An arginine reaches out from a helix at one side of this site on a DUF3562 domain-containing protein from Actinomycetes. Near it lie a patch of nonpolar side chains and loops carrying aspartates. The binder was an antibody Fv.

Target sequence: MDRADEMRALTDVRARLQEHFPQLDADVVEAAVRLAHSELTGPVRDFVPVLVEHAARDRLAFAVRDDTGGGGPTPAAATDG

Starting design: VH: EVQLVESGGGLIQPGGSLRLSCAASGLTLDDYSMHWVRQAPGKGLEWVSVLYLSGKPSYADSVKGRFTISRNNSKNTLYLQMNSLRAEDTAIYYCARFEFIGLESWGQGTLVTVSS VL: DIQMTQSPSSVSASVGDRVTITCRASQGIGKFVAWYQQKPGKAPQLLIYAASTLESGVPPRFSGSGSGTDFTLTITSLQPEDFASYYCQQNANGPPRTFGGGTKVEIK

Modelled complex:
């Protein structure tokens, strides 16, 4: 996977995450994807979009969680697979 | 080192136009959402506009239809075109880079004064 | 639009004092709050993002807490360089990215 293909795949990742978190501003989703992507530096690039999507989704799910009520449900539904 | 430098502010009469520039170094602007925030003299911070990574803009209601945010990637520069200026647009205008849940890097600001 | 009600608008304090600043959002916003410090004549600087995470280089005497609608910035031992204005900002919903009204911390 070359860089252009990787960047196109990240555009699709941002779109899917925005659909999953429609209440979040797009720049929050963009930042989560960029941070997850920046952490992946290995030479094998074929799994980068999948790993980015999972890490960014987890970061966003954690940030939307409301801690003040105590005992609220954990957002376990963020994973599909 | 990340630096954002605003320019283009000045004194203008009501109804006039100005274009603000935000020159960036130490970062590539098209990797980040970029924001404009203003502060009237002696007042608090007011969000003005964002240009998303996608190139989609959004604006505060108070400036919608009068202000246009844009960027030139080859010059690594963000712009705010301000038309139909009003006295209440008088402020220091800051550009800022969005990082996860916060505006991490800010410029020093440029003063716009709208007065007859 | 989400309103951020910040209080107090000002506080007079001495070096060594504990200062607490609060923001309340008009609806639940999770942890999507940032706090900024602004010294006179300077641009704002990010102190805290995601309600409680300190930005790099921020002294540990600053802390943030809260989730949902109620958020707090605390300075546990006020230093001379902390006399400044402080602002909260919500970043949860789309525009506008609303700021609180600000809190000026002044020397007593």

All structures and changes in binding described here came from computation, not from experiment. Heavy and light chain residues carry the prefixes H: and L:, and unprefixed residues belong to the target. Numbering runs sequentially along each chain, not by an antibody scheme. Each step mutated the template, meaning the best design so far, and was compared with it.

## Step 1: H:Tyr32 and L:Gly94

Aspartate went in place of H:Tyr32, which lay against Arg34, and histidine in place of L:Gly94, which grazed Asp25. The modelled interface was about as good as before, and the template stayed. The aspartate formed a salt bridge with Arg34, while the histidine remained peripheral. An exposed ion pair may gain little, since both charges must give up some water.

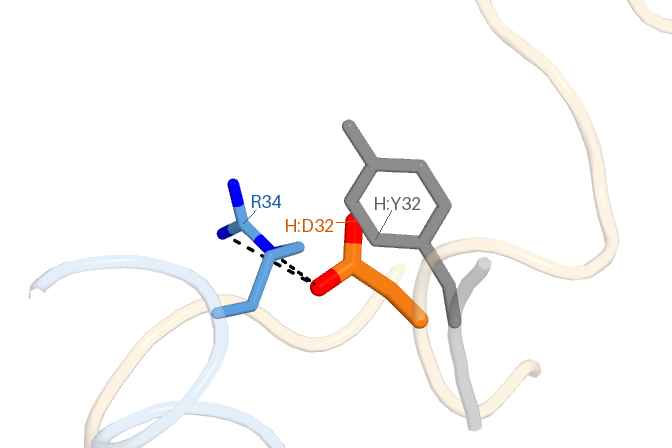
Aspartate in place of H:Tyr32 near Arg34, with the old side chain gray, the new one orange and the target's residues blue. Only one of the repeated predictions is pictured each time, with dashes for its possible hydrogen bonds; the text counts only contacts that most of the models share.

## Step 2: H:Leu53 and L:Pro95

This step put isoleucine in place of H:Leu53 and lysine in place of L:Pro95. The leucine had contacted Arg14 and Glu30, hydrogen bonding to the latter through its backbone; the proline only brushed Asp25. The variant scored level with the template and was set aside. Isoleucine kept only the packing against Glu30, and lysine found no lasting partner, so the lost contacts were probably minor.

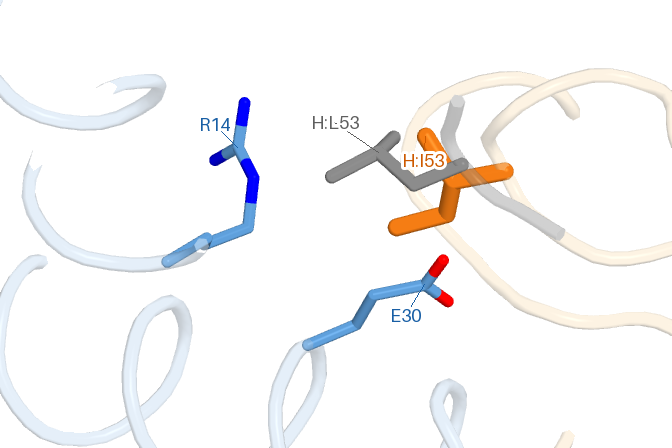
Isoleucine in place of H:Leu53, with Arg14 and Glu30.

## Step 3: H:Tyr32

Phenylalanine was tried in place of H:Tyr32, the ring resting on Arg34. Predicted binding was essentially unchanged, and tyrosine stayed. The new ring met Arg34 just as the old one had, suggesting that the hydroxyl contributed little.

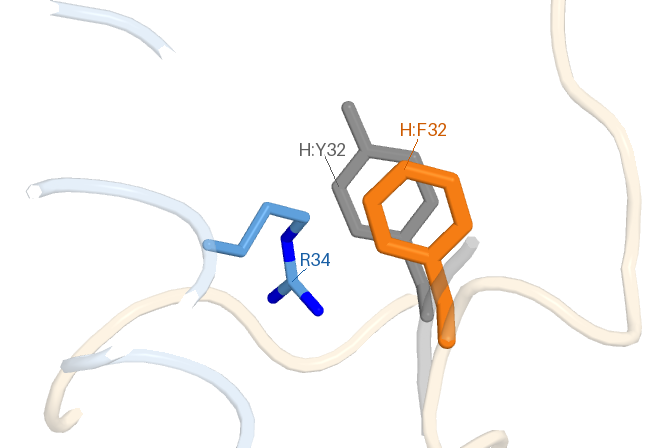
Phenylalanine in place of H:Tyr32, beside Arg34.

## Step 4: H:Ser33 and L:Arg97

Arginine went in place of H:Ser33, which touched Asp27 and hydrogen bonded to Glu30. Glutamine went in place of L:Arg97, which formed salt bridges with Asp25 and Asp27.

The pair scored about the same as the template and was not kept. The binder took a different pose, with H:Arg33 bridging to Glu30 but also near the like charge of Arg34, and the glutamine out of steady contact. The new ion pair may have offset the lost ones, though the shifted pose obscured each mutation's effect.

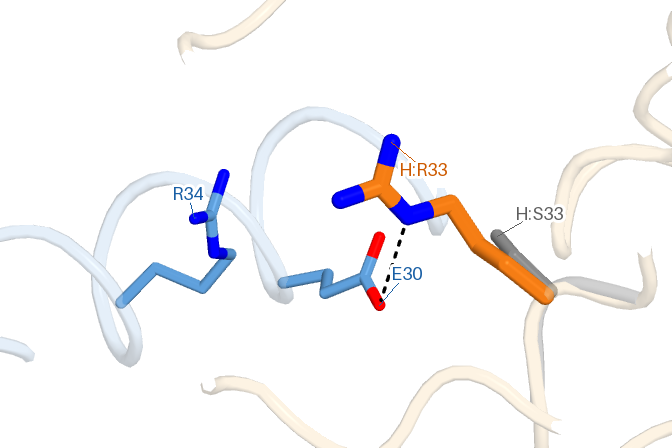
Arginine in place of H:Ser33, with Glu30 and Arg34, the old binder laid onto the new pose.

## Step 5: H:Ser33 and L:Asn91

Alanine was put in place of both H:Ser33, the neighbor of Asp27 and hydrogen bond partner of Glu30, and L:Asn91, which skimmed Val28. The modelled interface improved, and this design became the template.

H:Ala33 still lay against Asp27 but lost the bond to Glu30, L:Ala91 remained marginal, and H:Glu99 gained a backbone hydrogen bond to Arg34. Removing polar groups that are costly to dehydrate may have helped, but neither mutation was tested alone.

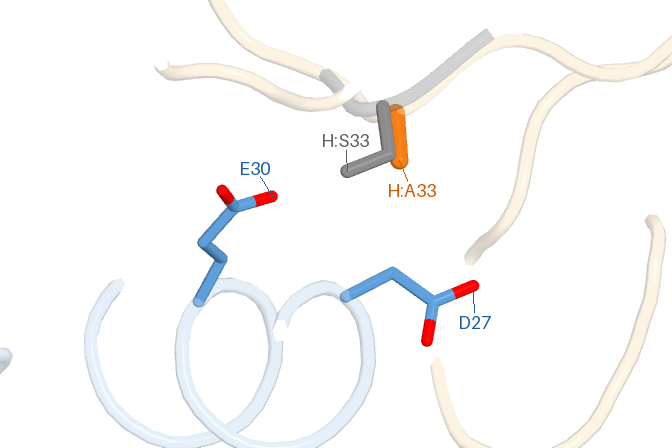
Alanine in place of H:Ser33, with Asp27 and Glu30.

## Step 6: H:Phe100 and L:Arg97

The mutations were asparagine in place of H:Phe100 and serine in place of L:Arg97. The phenylalanine had covered Val28, Ala31, Ala32, Leu35, Arg59 and Leu60, and the arginine had paired with Asp25 and Asp27.

This variant was predicted to bind more weakly and was dropped. Asparagine only grazed Arg34 and Leu35, serine hardly reached Asp25, and H:Glu99 lost its salt bridge with Arg34. A small polar amide is a poor match for a largely nonpolar patch, although the missing arginine could share the blame.

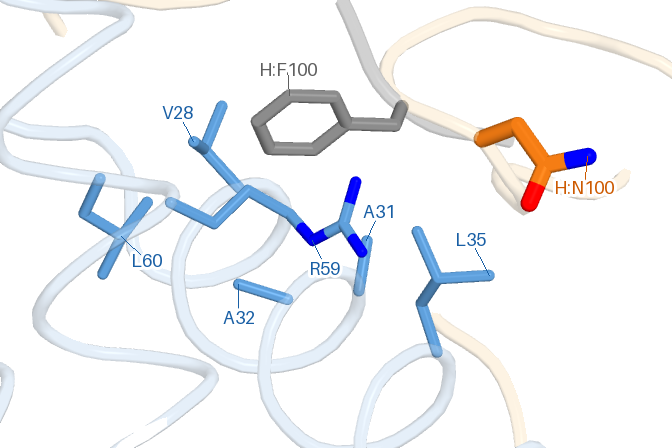
Asparagine in place of H:Phe100, with Val28, Ala31, Ala32, Leu35, Arg59 and Leu60.

## Step 7: L:Ala92

Glycine went in place of L:Ala92, a CDR-L3 residue that made only slight contact with Asp25 in the template. The variant scored above the template and replaced it. Glycine formed a backbone-to-backbone hydrogen bond with Asp25, while H:Leu53 slipped off Arg14. Losing the methyl group probably gave the loop the room or flexibility to settle against the target's main chain.

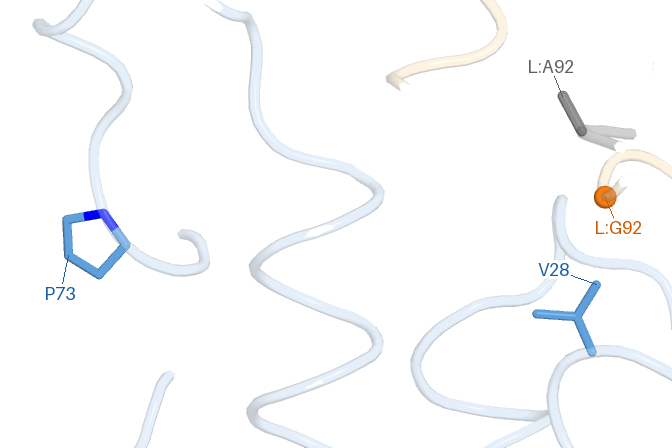
Glycine in place of L:Ala92, with Val28 and Pro73.

## Step 8: L:Gly92 and L:Gly94

Next came aspartate in place of L:Gly92 and alanine in place of L:Gly94. The glycines had hydrogen bonded, backbone to backbone, with Asp25 and Gln23 respectively. The modelled interface deteriorated sharply, and both glycines stayed. No pose could be predicted with confidence, so the new contacts were unknown. Side chains may have crowded this close approach, or the added carboxylate may have been repelled by Asp25.

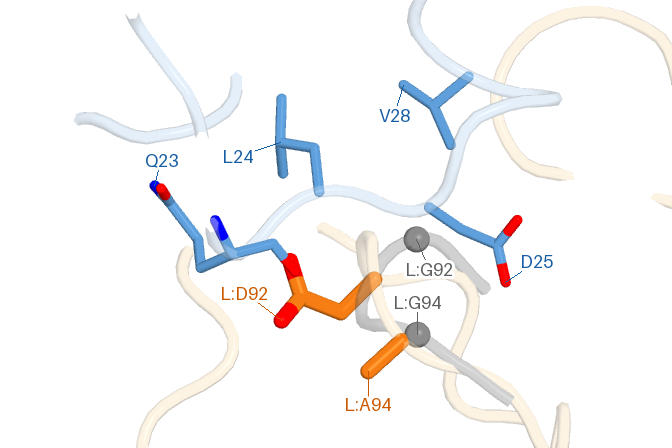
Aspartate in place of L:Gly92 and alanine in place of L:Gly94, laid onto the earlier pose, with Gln23, Leu24, Asp25 and Val28.

## Step 9: H:Ser54 and L:Gly92

Phenylalanine was placed at the edge of the site, in place of H:Ser54, which brushed Glu30. Proline went in place of L:Gly92, the backbone partner of Asp25. The result scored far below the template and was discarded.

The phenylalanine contacted Arg14 and Glu30, and the proline kept the Asp25 bond and reached Val28. Elsewhere, H:Phe100 lost its packing on Ala32 and L:Lys31 its packing on Ala63. These shifts hardly explained so large a fall. A rigid ring at L:92 may have strained the loop, but the phenylalanine could not be ruled out.

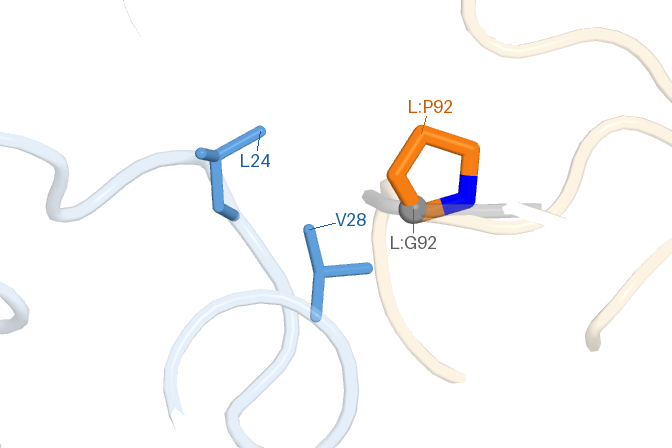
Proline in place of L:Gly92, with Leu24 and Val28.

## Step 10: L:Lys31 and L:Asn93

Arginine went in place of L:Lys31 and methionine in place of L:Asn93. The lysine had hydrogen bonded to the backbone of Phe62, Ala63 and Arg65, close to the last one's positive charge. The asparagine had lightly touched Gln23 and Asp25.

Binding was predicted to be tighter, and both mutations entered the template. Arginine kept the bonds to Phe62 and Ala63 and formed a salt bridge with Asp67, while methionine lay against Gln23 and Leu24. Either the ion pair or the added nonpolar contact could have been responsible.

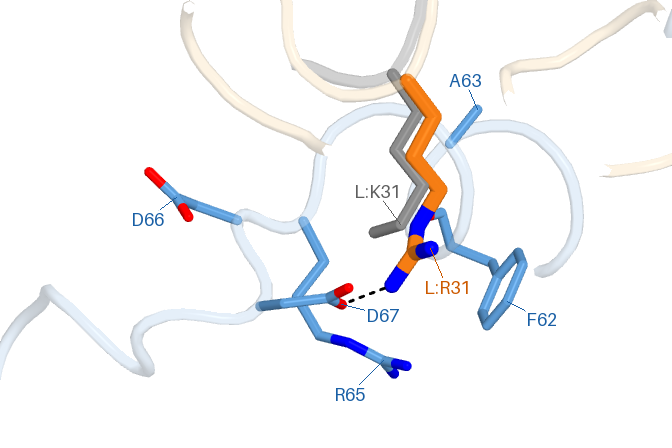
Arginine in place of L:Lys31, with Phe62, Ala63, Arg65, Asp66 and Asp67.

## Step 11: H:Glu99 and L:Pro95

This step put aspartate in place of H:Glu99, which held Arg34 by a salt bridge and a backbone hydrogen bond, and valine in place of L:Pro95, at the fringe of Asp25. The modelled interface neither improved nor deteriorated, so the template stood. Aspartate kept the salt bridge without the backbone bond, valine stayed peripheral, and L:Met93 left Leu24. Either acid seemed able to serve Arg34.

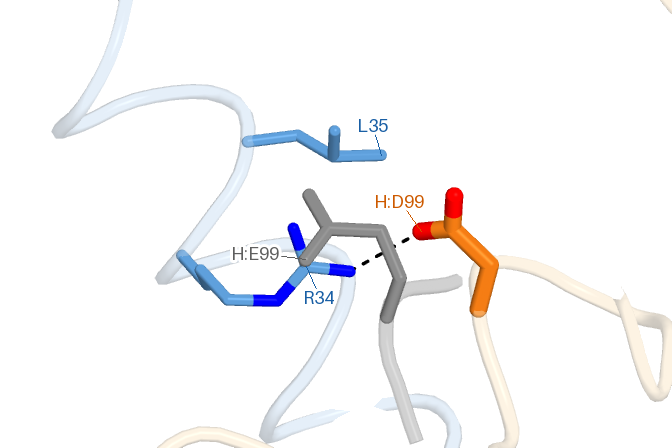
Aspartate in place of H:Glu99, with Arg34 and Leu35.

## Step 12: L:Arg31

Lysine returned in place of L:Arg31, which contacted Phe62 and Ala63 and paired with Asp67. The variant scored on a par with the template, which kept its arginine. Lysine made similar backbone bonds and also bridged to Asp67. Since either base worked here, the gain in step 10 probably owed more to L:Met93.

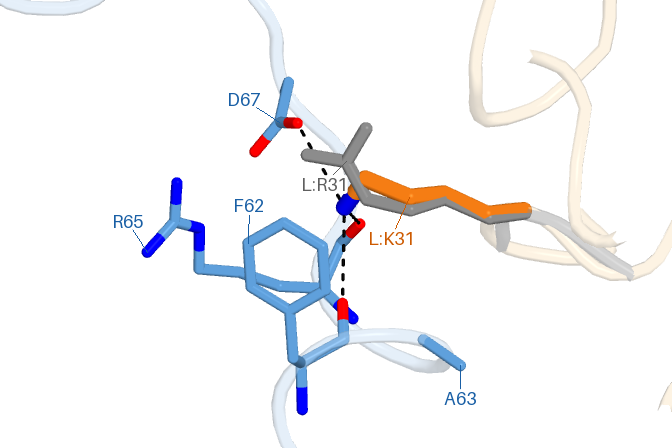
Lysine in place of L:Arg31, with Phe62, Ala63, Arg65 and Asp67.

## Step 13: L:Phe32 and L:Glu55

Leucine went in place of L:Phe32, which sat against Leu24, Val28, Ala63 and Val64, and glutamine in place of L:Glu55, which had no lasting target contact. The modelled interface improved, and the pair was carried forward.

Leucine touched only Leu24, and glutamine stayed clear of the target. H:Phe100 gained contact with Val28, while L:Met93 lost Leu24. The contacts did not readily explain the gain. The smaller side chain may have let H:Phe100 seat better, or removing a negative charge may have suited this acidic target.

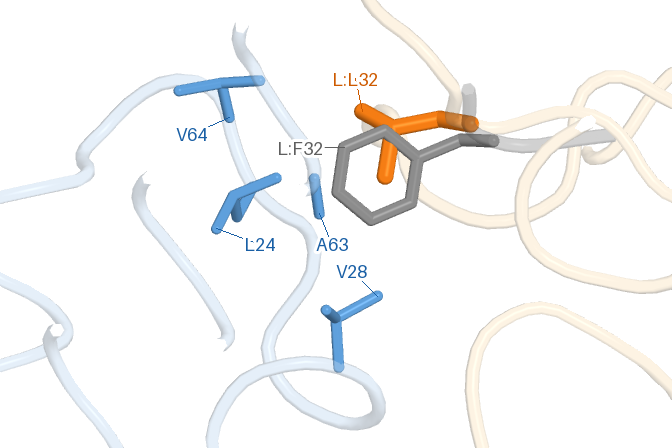
Leucine in place of L:Phe32, with Leu24, Val28, Ala63 and Val64.

## Step 14: H:Phe100

Valine alone was tried in place of H:Phe100, whose ring spanned Val28, Ala31, Ala32, Leu35 and Arg59. Predicted binding weakened, and phenylalanine stayed. Valine only skimmed Ala31 and Leu35, and H:Glu99 lost its backbone bond to Arg34. Nonpolar character was apparently not enough without the size to cover the patch.

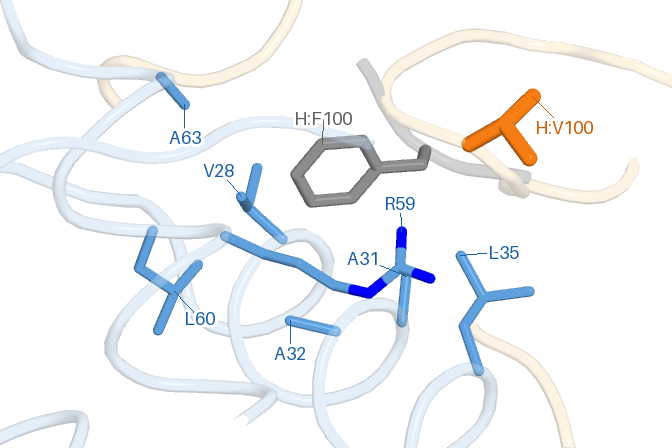
Valine in place of H:Phe100, with Val28, Ala31, Ala32, Leu35, Arg59, Leu60 and Ala63.

## Step 15: H:Phe100 and L:Pro95

Valine went in place of both H:Phe100, on the nonpolar patch, and L:Pro95, which grazed Asp25. The combination scored below the template and was dropped. H:Val100 hardly reached Leu35, L:Val95 remained marginal, and the salt bridge from H:Glu99 to Arg34 disappeared. L:Leu32 picked up Ala63, and L:Met93 reached Leu24 and Val64, but these contacts apparently could not make up for the ring.

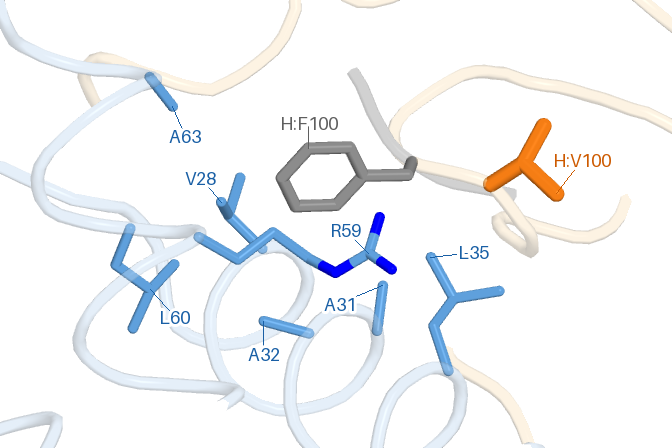
Valine in place of H:Phe100, with the surrounding Val28, Ala31, Ala32, Leu35, Arg59, Leu60 and Ala63.

## Step 16: H:Ile101 and L:Pro95

Glutamine was put in place of H:Ile101, which brushed Val28 and Ala63, and valine in place of L:Pro95, again at the edge of Asp25. Predicted binding held steady, and neither was adopted. Glutamine just reached Ala63 and valine just reached Asp25, suggesting that both positions were peripheral. H:Phe100 lost contact with Val28 and Ala31 without an evident net cost.

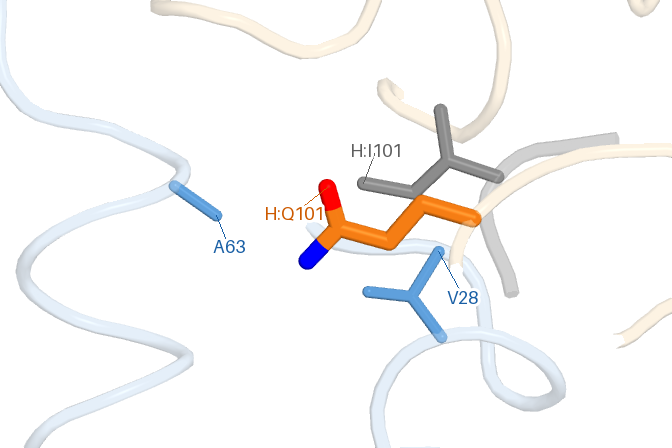
Glutamine in place of H:Ile101, with Val28 and Ala63.

## Step 17: L:Val33

Leucine went in place of L:Val33, a CDR-L1 residue with no stable target contact. The variant scored level with the template and was not kept. Leucine also stayed away from the target, so the extra bulk was probably absorbed within the antibody.

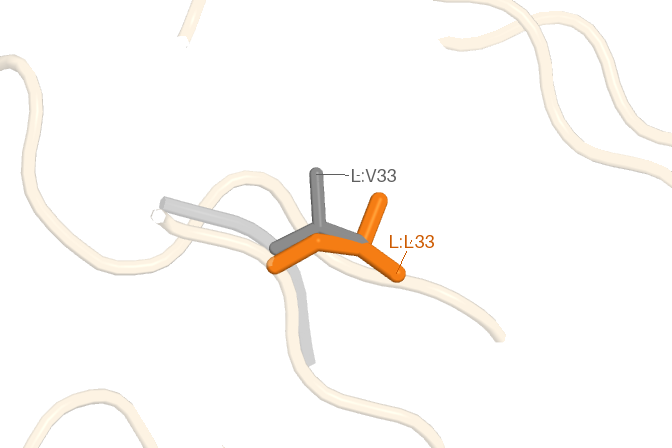
Leucine in place of L:Val33, with no target residue close enough to be drawn.

## Step 18: L:Val33 and L:Pro95

Leucine in place of L:Val33, which lay off the interface, was combined with valine in place of L:Pro95, which skimmed Asp25. The modelled interface showed no clear change, and the template remained. Neither new residue gained a contact. L:Leu32 reached Val28 as H:Phe100 left it, perhaps an even exchange.

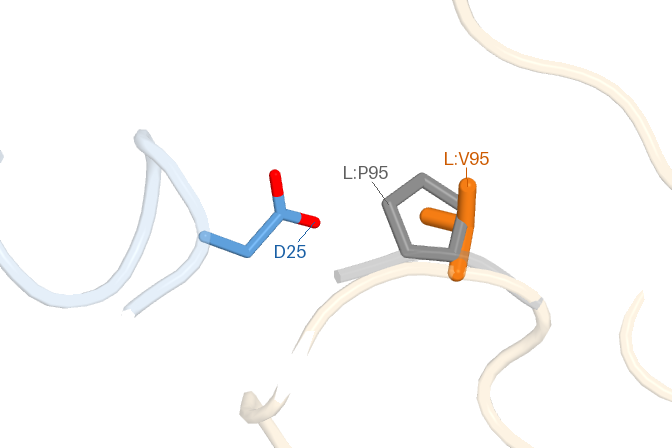
Valine in place of L:Pro95, near Asp25.

## The final design and what the target favors

The best design overall was the template from step 13. It carried H:Ala33, L:Arg31, L:Leu32, L:Gln55, L:Ala91, L:Gly92 and L:Met93. It scored far above the starting design, and its interface was predicted with confidence.

Final sequence: VH: EVQLVESGGGLIQPGGSLRLSCAASGLTLDDYAMHWVRQAPGKGLEWVSVLYLSGKPSYADSVKGRFTISRNNSKNTLYLQMNSLRAEDTAIYYCARFEFIGLESWGQGTLVTVSS VL: DIQMTQSPSSVSASVGDRVTITCRASQGIGRLVAWYQQKPGKAPQLLIYAASTLQSGVPPRFSGSGSGTDFTLTITSLQPEDFASYYCQQAGMGPPRTFGGGTKVEIK

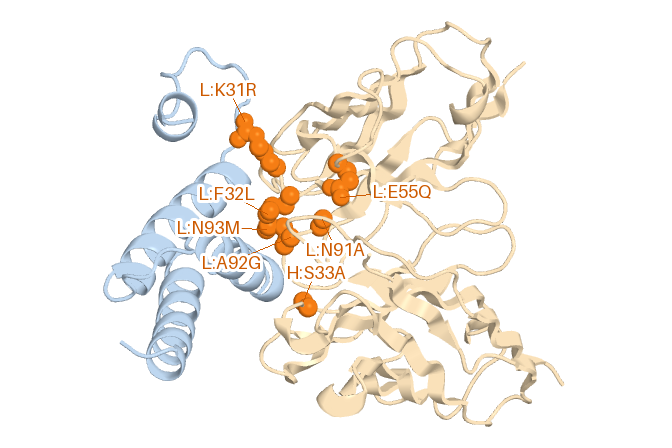
The whole final complex, with the target pale blue, the binder pale orange and side chains that differ from the start as orange spheres.

The predictions favored a large nonpolar ring at H:100, covering Val28, Ala31, Ala32, Leu35 and Arg59. They also favored glycine at L:92, bonded to the Asp25 backbone, and probably methionine at L:93, beside Gln23. Alanines at H:33 and L:91 were favored as a pair, as were leucine at L:32 and glutamine at L:55.

Complementary charges surrounded this core. Either acid at H:99 paired with Arg34, and either base at L:31 met Asp67 and the backbone around Phe62. L:Arg97 bridged Asp25 and Asp27, though its value was never isolated. H:His35, H:Tyr52 and H:Phe98 also gathered around Asp27 but were not mutated.

The predictions argued against small or polar residues at H:100 and, less certainly, against acidic or rigid ones at L:92. The substitutions tried at H:32, H:53, H:101, L:33 and L:95 offered no predicted gain, even when one added a salt bridge.